Our target is a beta-lactamase family protein from Tepidibacillus.

Here is its sequence: MELQGIVYTPDMVLGEKRKGLKICYVTDTRPINELIEFVSDSELLIAEGMYPTDDYLQKAEQNKHMLISEAAWLARKGNVKELWLTHFSPSLANPEEYIEQASAIFINTQMGEERKTISLRFPD

And here is the minibinder we start from: QRLRVILFRDGRVRLTAEKDGDDEPPAPITIARKKAPKAILIEISLNEDEVEIKIEEIEAEAAQ

The predicted pose of the binder on its target:
Amino acid sequence: MELQGIVYTPDMVLGEKRKGLKICYVTDTRPINELIEFVSDSELLIAEGMYPTDDYLQKAEQNKHMLISEAAWLARKGNVKELWLTHFSPSLANPEEYIEQASAIFINTQMGEERKTISLRFPD
Amino acid sequence: QRLRVILFRDGRVRLTAEKDGDDEPPAPITIARKKAPKAILIEISLNEDEVEIKIEEIEAEAAQ
């Protein structure tokens, strides 16, 4: 298998294929409804959780970022298998404190950490 | 066959396809974004030794 020369192509046309793995990486955006379909049925969603609580909603809207709860909402609406939260505000000292609140919205929410690793099985 | 996904705090995501058994693993793929105002969809399929990667960007809204 050769992986050199991978090209980022916005309109890549694929031939006939079987099931694969879907991984989504979502940052620097509000949780717009178009993202629900975009992330739909992902095996892994890696999403920002820039701000920790609803008190920050105005700031999230102004800066075009998401609350942790909004990332969890997106994962739930998209029926993803697992969510990793990342890209927290630099001023947020302890983002891990908010994982339980996110898990109440989407049970398979985890903290994104340096070198966090998952091994995903390709479907048959 | 498995896909190993590794996240780094600088925003890189490294992908490695792994075969069961004694096969030599393929070279890893690294997806790197500097500063990105877009959502990225990465879909990876492995069917009969063919790896297909679909990358789609959605222009949601620009970051500040």
């Amino acid at each position: 298998m050769e992986l050199q020369g991978i090209v980022y192509t916005p309109d890549m046309v694929l031939g006939e294929k079987r099931k694969g793995l879907k991984i989504c990486y979502v940052t620097d955006t509000r949780p717009i409804n178009e993202l629900i379909e975009f992330v739909s049925d992902s095996e892994l969603l890696i999403a920002e959780g820039m701000y920790p609580t609803d008190d920050y909603l105005q700031k999230a809207e102004q800066n075009k970022h998401m609350l942790i709860s909004e990332a969890a909402w997106l994962a739930r609406k998209g029926n993803v298998k697992e969510l990793w939260l990342t890209h927290f505000s630099p001023s947020l000292a302890n983002p891990e404190e908010y994982i339980e609140q996110a898990s109440a919205i989407f049970i398979n929410t985890q903290m994104g950490e340096e070198r966090k690793t998952i091994s995903l099985r390709f479907p048959d | 066959q498995r896909l190993r996904v590794i996240l780094f705090r600088d925003g890189r995501v490294r992908l490695t396809a792994e075969k069961d058994g004694d096969d030599e693993p393929p070279a890893p793929i690294t997806i790197a974004r500097k500063k990105a105002p877009k959502a990225i969809l990465i879909e990876i399929s492995l069917n009969e030794d063919e790896v297909e990667i679909k990358i789609e960007e959605i222009e949601a809204e620009a970051a500040q």

Every structure and outcome that follows is a computer prediction, with no laboratory measurement behind it.

Our first trial changes the binder by p.Val5Leu, and it underperforms the start by a wide margin in silico. Binder Val5, in the first strand, pairs its backbone with target Ile118 and rests against target Leu44 and Ile118. With leucine, the binder cannot be placed reliably, so we have no new contacts to read. Valine's compact, branched shape may simply suit this strand better. We keep it.

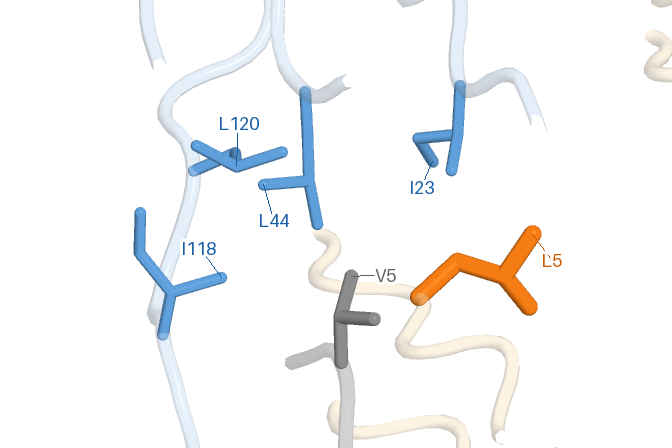
Here is p.Val5Leu laid onto the earlier pose, with the old side chain gray, the new one orange, and target Ile23, Leu44, Ile118 and Leu120 blue. The close-ups each come from a single predicted structure, whose polar contacts are dashed; the text follows the consensus of the predictions, so the two can differ.

Next comes p.Leu41Ala + p.Leu46Gln + p.Ile58Leu, which outperforms the start. In the binder's fourth strand, Ala41 gives up target Lys22 and Cys24 but keeps Phe38, while Gln46 stays against target Phe122. In the fifth strand, Leu58 reaches beyond target Phe38 to Glu34 and Leu35. Fuller coverage of that helix may help, though this trial cannot divide the credit. All three changes go forward.

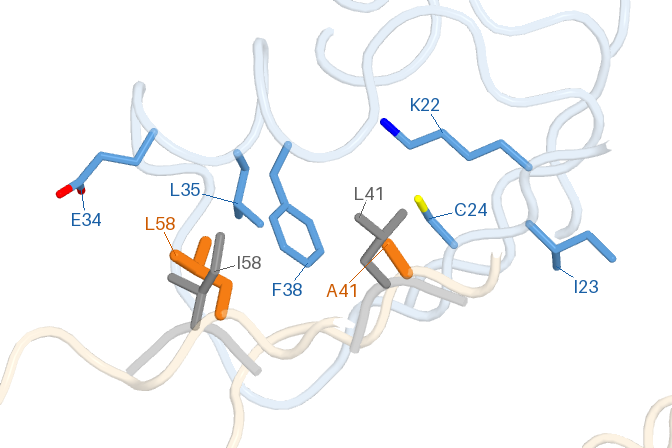
We see p.Leu41Ala and p.Ile58Leu with target Lys22, Cys24, Glu34, Leu35 and Phe38.

On that background, p.Lys38Gly outperforms the best design so far. This binder loop residue keeps its backbone hydrogen bond to target Thr27 and sheds its contact with Thr29. Elsewhere, binder Val5 moves from target Leu44 to Ile23 and Leu120. Perhaps the loop settles more easily without a side chain here, since glycine allows unusual backbone angles. Gly38 stays.

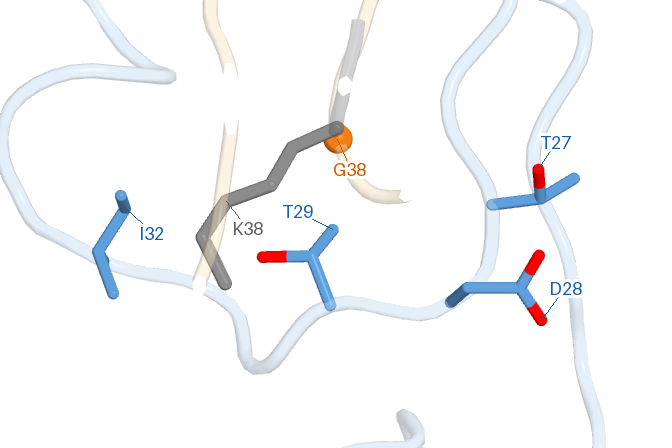
This is p.Lys38Gly beside target Thr27, Asp28, Thr29 and Ile32.

Now take p.Ala63Leu, which underperforms. Near the binder's tail, alanine lies against target Lys64, whereas leucine meets target Ile32. Meanwhile binder Val5 loses target Leu120, and binder Leu7 loses target Ile46. A new hydrophobic contact at the edge apparently does not repay the rearrangement, and we keep alanine.

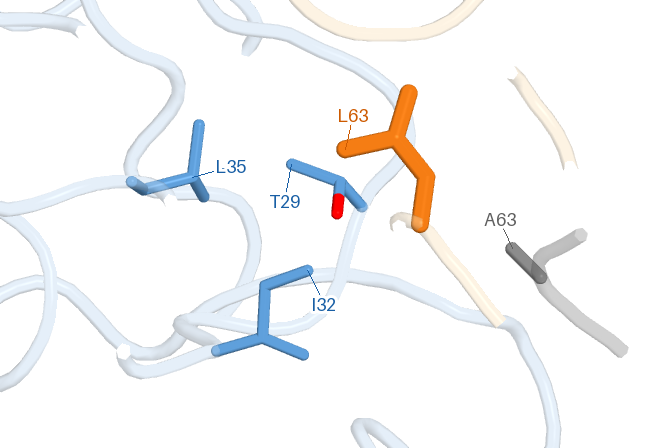
With the old binder laid onto the new pose, p.Ala63Leu appears near target Thr29, Ile32 and Leu35.

With p.Leu7Pro + p.Glu56Gln + p.Gln64Asn, the design underperforms badly. Binder Leu7 sits among target Tyr25, Ile46, Trp84 and Gly112, its backbone bonded to Arg115 and Lys116. Proline has no amide hydrogen to donate, and the Lys116 bond disappears, along with the Tyr25 and Gly112 contacts. Binder Gln56 still meets target Phe38, and Asn64 loses only glancing contacts. Proline is the likely culprit, although it is not tested alone.

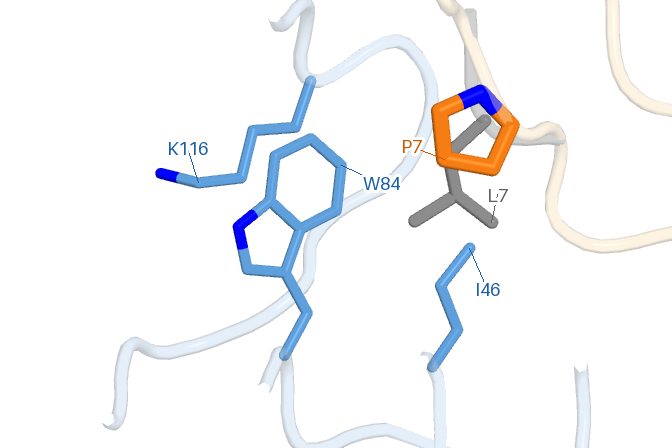
Target Ile46, Trp84 and Lys116 frame p.Leu7Pro, with the old binder overlaid on the new pose.

The combination p.Glu18Phe + p.Ile44Gln + p.Glu61Tyr underperforms in silico. The binder's glutamates supplied a hydrogen bond to target Ser119 and a salt bridge to target Lys64, and neither aromatic replacement finds a firm partner. Binder Gln44 keeps its backbone bond to target Leu21, but now leans on that residue instead of Phe122. Any of these losses could matter.

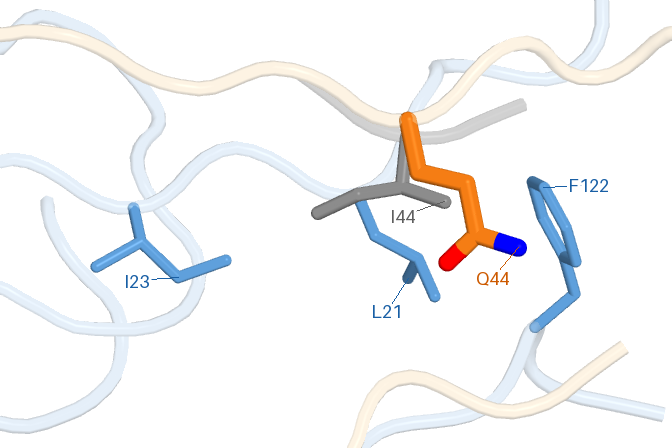
This view shows p.Ile44Gln with target Leu21, Ile23 and Phe122.

Then we have p.Pro37Lys + p.Glu59Pro + p.Glu61Ala, which also underperforms. Binder Pro37 rested on target Asp28, which lysine only grazes, and Ala61 cannot form the salt bridge to target Lys64. Binder position 59 has no lasting target contact either way, though proline could disturb its strand.

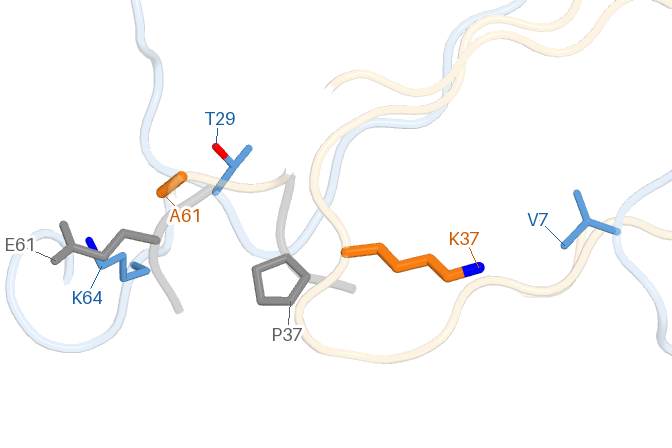
Here p.Pro37Lys and p.Glu61Ala appear with target Val7, Thr29 and Lys64, the old binder laid onto the new pose.

What about p.Gly38Ala? It underperforms the best design so far. The backbone bond to target Thr27 survives, and the added methyl group touches target Thr29, as lysine did. Binder Val5 also slips back from target Leu120 to Leu44. Both a long side chain and a tiny one now trail glycine, suggesting that this loop needs either the space or the flexibility.

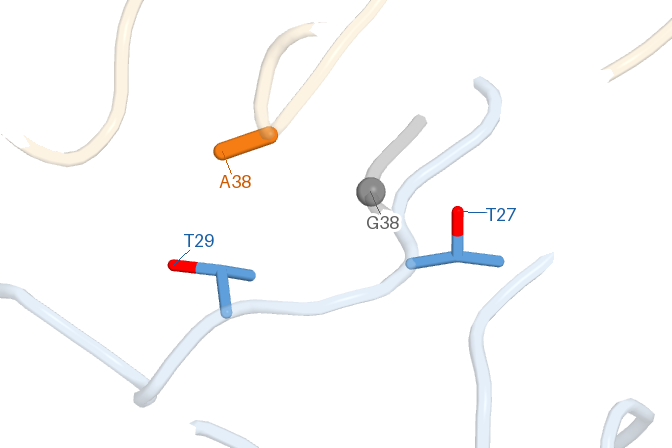
We see p.Gly38Ala next to target Thr27 and Thr29.

Our next trial, p.Val5Phe + p.Arg9Met + p.Val13Ala, underperforms. Binder Phe5 gains target Leu44 and Ile46 but loses Leu120. Binder Met9 keeps the backbone bond to target Glu114 and adds Gly112, while Ala13 loses a light touch on target Tyr25 and Ile46. Notice that this design tolerates phenylalanine better than the start tolerated leucine, so bulk alone is unlikely to explain position 5.

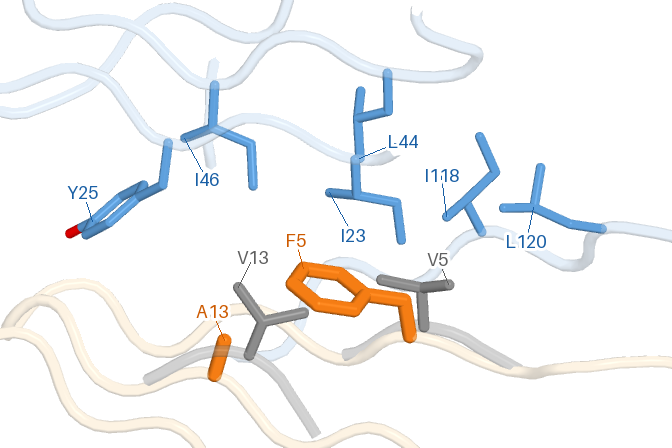
Shown are p.Val5Phe and p.Val13Ala among target Ile23, Tyr25, Leu44, Ile46, Ile118 and Leu120.

On its own, p.Leu7Asp underperforms in silico. Aspartate preserves the backbone pairing with target Arg115 and Lys116, and even hydrogen-bonds to target Tyr25. But it puts a charge against target Ile46 and Trp84, where shedding water probably costs more than that bond returns. Binder Arg9 also loses its backbone bond to target Glu114.

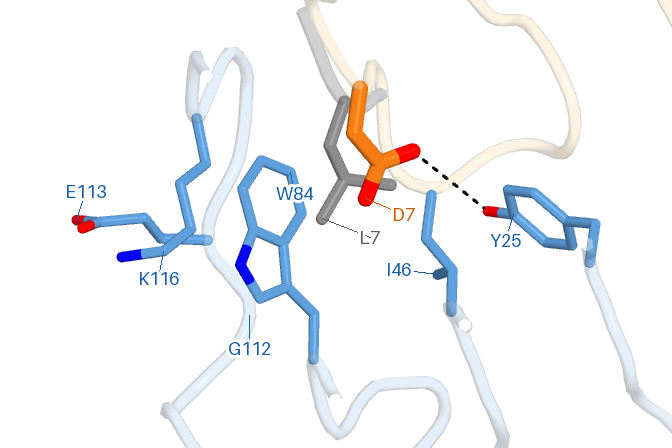
This is p.Leu7Asp amid target Tyr25, Ile46, Trp84, Gly112 and Lys116.

When we make p.Lys34Arg, the design underperforms. Binder Lys34, in a loop, lies against target Tyr25 and Thr27 and hydrogen-bonds to both the side chain and backbone of Thr27. Arginine leaves that site and merely brushes target Gln4. The charge is unchanged, so the broader guanidinium group may be a poorer fit.

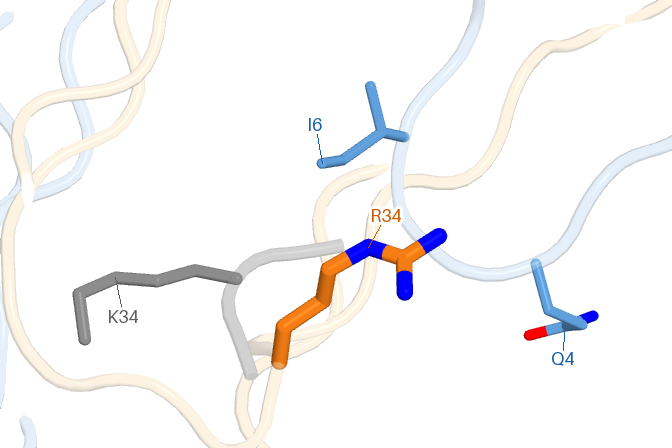
Target Gln4 and Ile6 accompany p.Lys34Arg, with the old binder placed on the new pose.

Now consider p.Ile6Lys + p.Gly38Asn + p.Ala39Met, which underperforms severely. Beforehand, binder Ile6 lies across target Arg115 and Thr117, Gly38 bonds to target Thr27, and Ala39 tucks against target Val26 and Phe38. Afterward there is no trustworthy pose. Lysine might repel Arg115, asparagine might hinder the loop, and methionine might crowd a small space, but we cannot separate these possibilities.

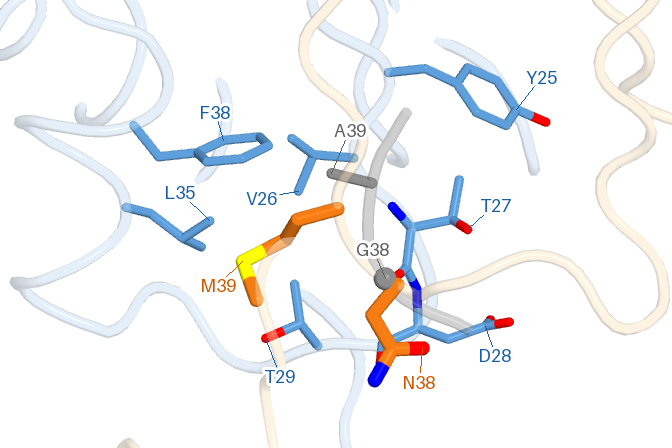
Here are p.Ala39Met and p.Gly38Asn with target Val26, Thr27, Thr29, Leu35 and Phe38.

The trial of p.Leu7Phe + p.Leu15Val + p.Lys34Tyr underperforms. Binder Phe7 keeps its backbone bonds and hydrophobic site, reaching target Thr86 and Glu113 while losing Tyr25. Binder position 15 skims target Ile23 either way, and Tyr34 gives up lysine's hold on target Tyr25 and Thr27. We cannot tell whether phenylalanine itself hurts.

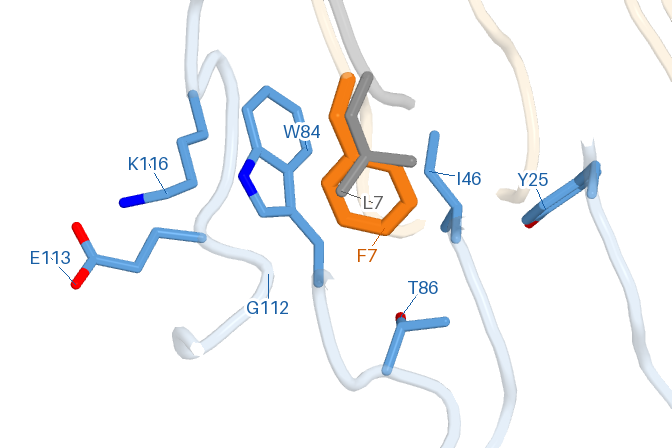
We see p.Leu7Phe with target Tyr25, Ile46, Trp84, Thr86, Gly112 and Glu113.

Next, p.Leu58Ile restores a starting residue, and it underperforms. Isoleucine still touches target Glu34 and Phe38 but misses Leu35, and binder Val5 loses target Ile23 and Leu120. This isolates one of our earlier changes: leucine contributes in its own right, plausibly because branching farther from the backbone fits the helix better.

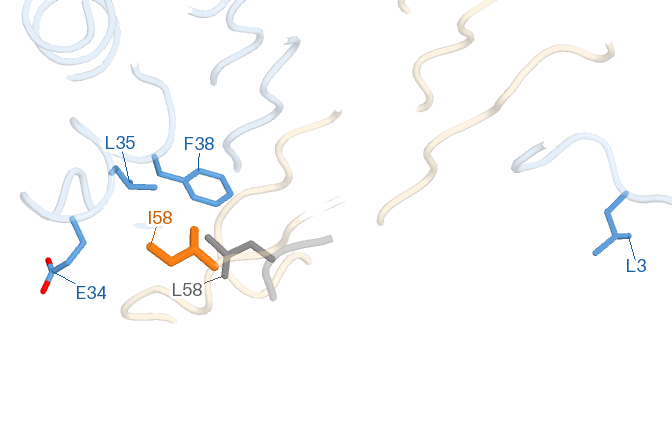
This view shows p.Leu58Ile with target Glu34, Leu35 and Phe38.

With p.Gln1Asn + p.Val13Leu + p.Glu43Arg, the binder outperforms the best design so far in silico. Binder Asn1 makes a backbone bond to target Phe122, where glutamine made only fleeting contact. In the second strand, Leu13 settles onto target Tyr25 and Ile46, which valine scarcely reached. Binder Arg43 stays against target Lys22 despite their like charges. Binder Lys34 loses its bonds to target Thr27, while Arg33 gains one. The added packing and pairing may outweigh the costs, though no change is isolated. We carry all three forward.

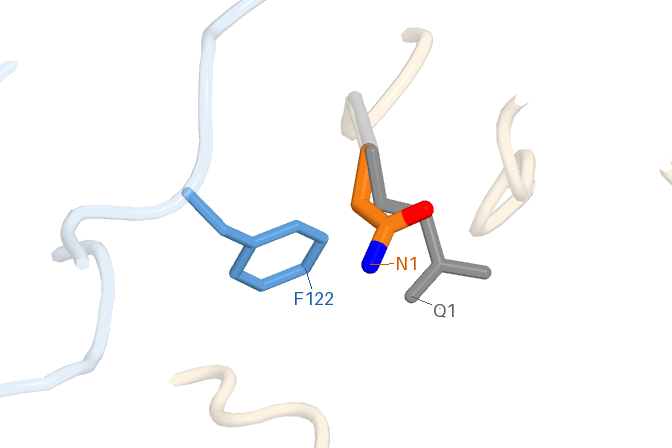
Here is p.Gln1Asn beside target Phe122.

Then p.Ala36Leu + p.Ser45Arg + p.Lys54Arg performs about level with that design. Binder position 36 loses a faint touch on target Thr27 and Asp28, and position 54 stays clear of the target. Binder Arg45 exchanges serine's marginal contacts for a place near the like-charged target Arg18. Little seems to rest on these side chains, and the changes are not kept.

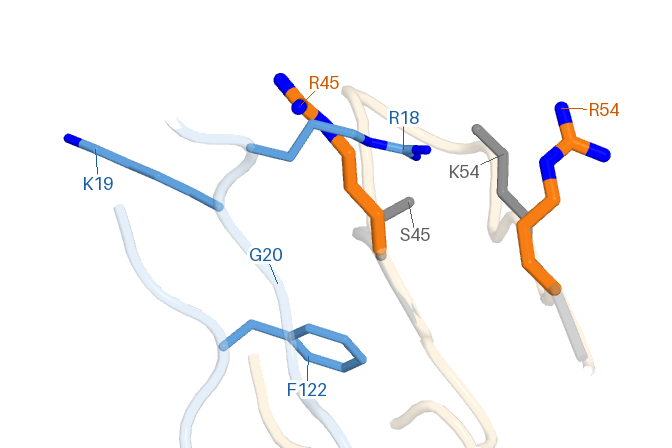
Shown are p.Ser45Arg and p.Lys54Arg with target Arg18, Lys19, Gly20 and Phe122.

The combination p.Arg9Leu + p.Leu13Ser + p.Ala41Val underperforms by a large margin, and the binder adopts a different pose. Binder Leu9 meets target Met1 instead of Glu114, Ser13 loses target Tyr25 and Ile46, and Val41 loses target Phe38. A small polar serine seems ill suited to that hydrophobic patch, but with the whole binder moved, cause and consequence blur.

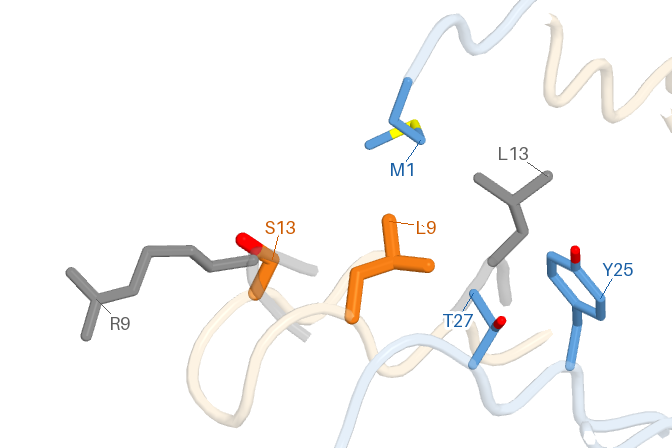
With the old binder laid onto the new pose, p.Arg9Leu and p.Leu13Ser appear with target Met1, Tyr25 and Thr27.

What about p.Ile6Thr? It makes essentially no difference in silico. Threonine still lies against target Arg115 and replaces packing on target Thr117 with a hydrogen bond. Both side chains branch near the backbone and suit a strand, which may explain the even trade. Isoleucine stays.

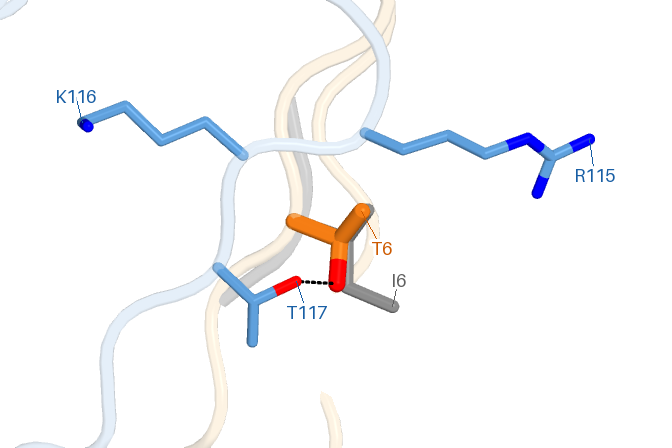
This is p.Ile6Thr alongside target Arg115, Lys116 and Thr117.

Now take p.Gly11Asp + p.Ile40Val + p.Gln46Met, which underperforms, with a shifted pose. Binder Asp11 keeps its backbone bond to target Tyr25 and adds a hydrogen bond to His87. Binder Val40 pairs with target Thr27 instead of Tyr25, and Met46, still against target Phe122, now pairs with Leu21. That looks like the fourth strand sliding out of register, although we cannot say which change drives it.

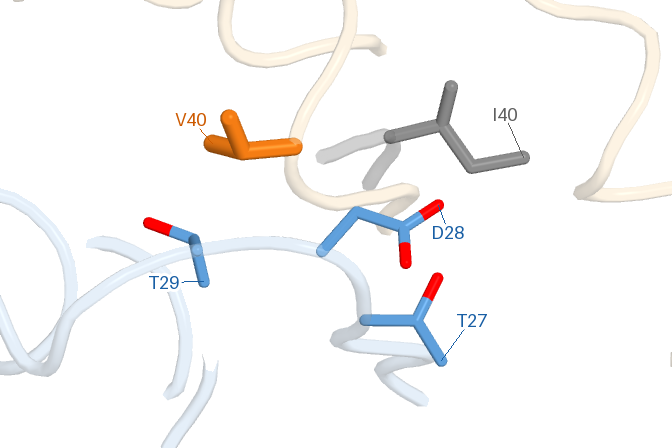
Target Thr27, Asp28 and Thr29 flank p.Ile40Val, with the old binder overlaid on the new pose.

The overall best design therefore carries p.Gln1Asn + p.Val13Leu + p.Lys38Gly + p.Leu41Ala + p.Glu43Arg + p.Leu46Gln + p.Ile58Leu. It far outperforms the start in silico, and its interface is predicted with confidence.

Here is its sequence: NRLRVILFRDGRLRLTAEKDGDDEPPAPITIARKKAPGAIAIRISQNEDEVEIKIEELEAEAAQ

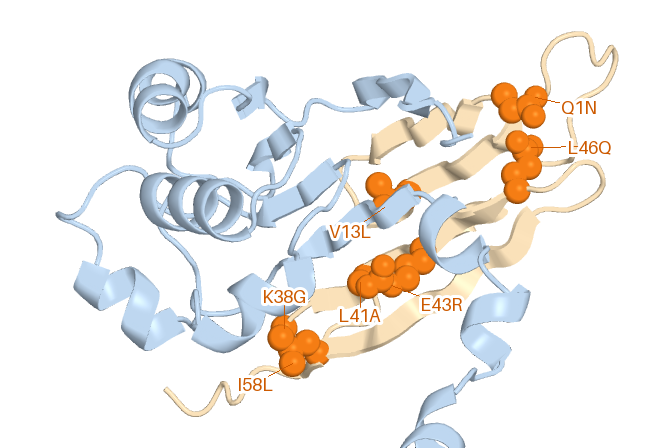
The whole complex shows the target in pale blue and the binder in pale orange, with side chains that differ from the start as orange spheres.

So what does this target want? The predictions favor a binder that pairs backbones along two target segments: the first strand runs beside target Arg115 through Leu120, and the fourth strand and its preceding loop run beside target Leu21 through Thr27.

They also favor well-fitted hydrophobic side chains. On the binder, that means valine at 5 against target Ile23 and Ile118, leucine at 7 against target Ile46 and Trp84, and leucine at 58 against target Leu35 and Phe38. Leucine at binder position 13 and alanines at 39 and 41 look suitable too, though that evidence comes from combined changes. The binder loop does best with glycine at 38, and seems to benefit from a nearby hydrogen-bond donor for target Thr27. Binder position 6 accepts isoleucine or threonine, and 36, 45 and 54 appear tolerant.

Finally, the predictions argue against leucine at binder position 5, aspartate and probably proline at 7, a side chain at 38, and changes that shift the strand pairing. A new contact helps little if it comes at the expense of that arrangement.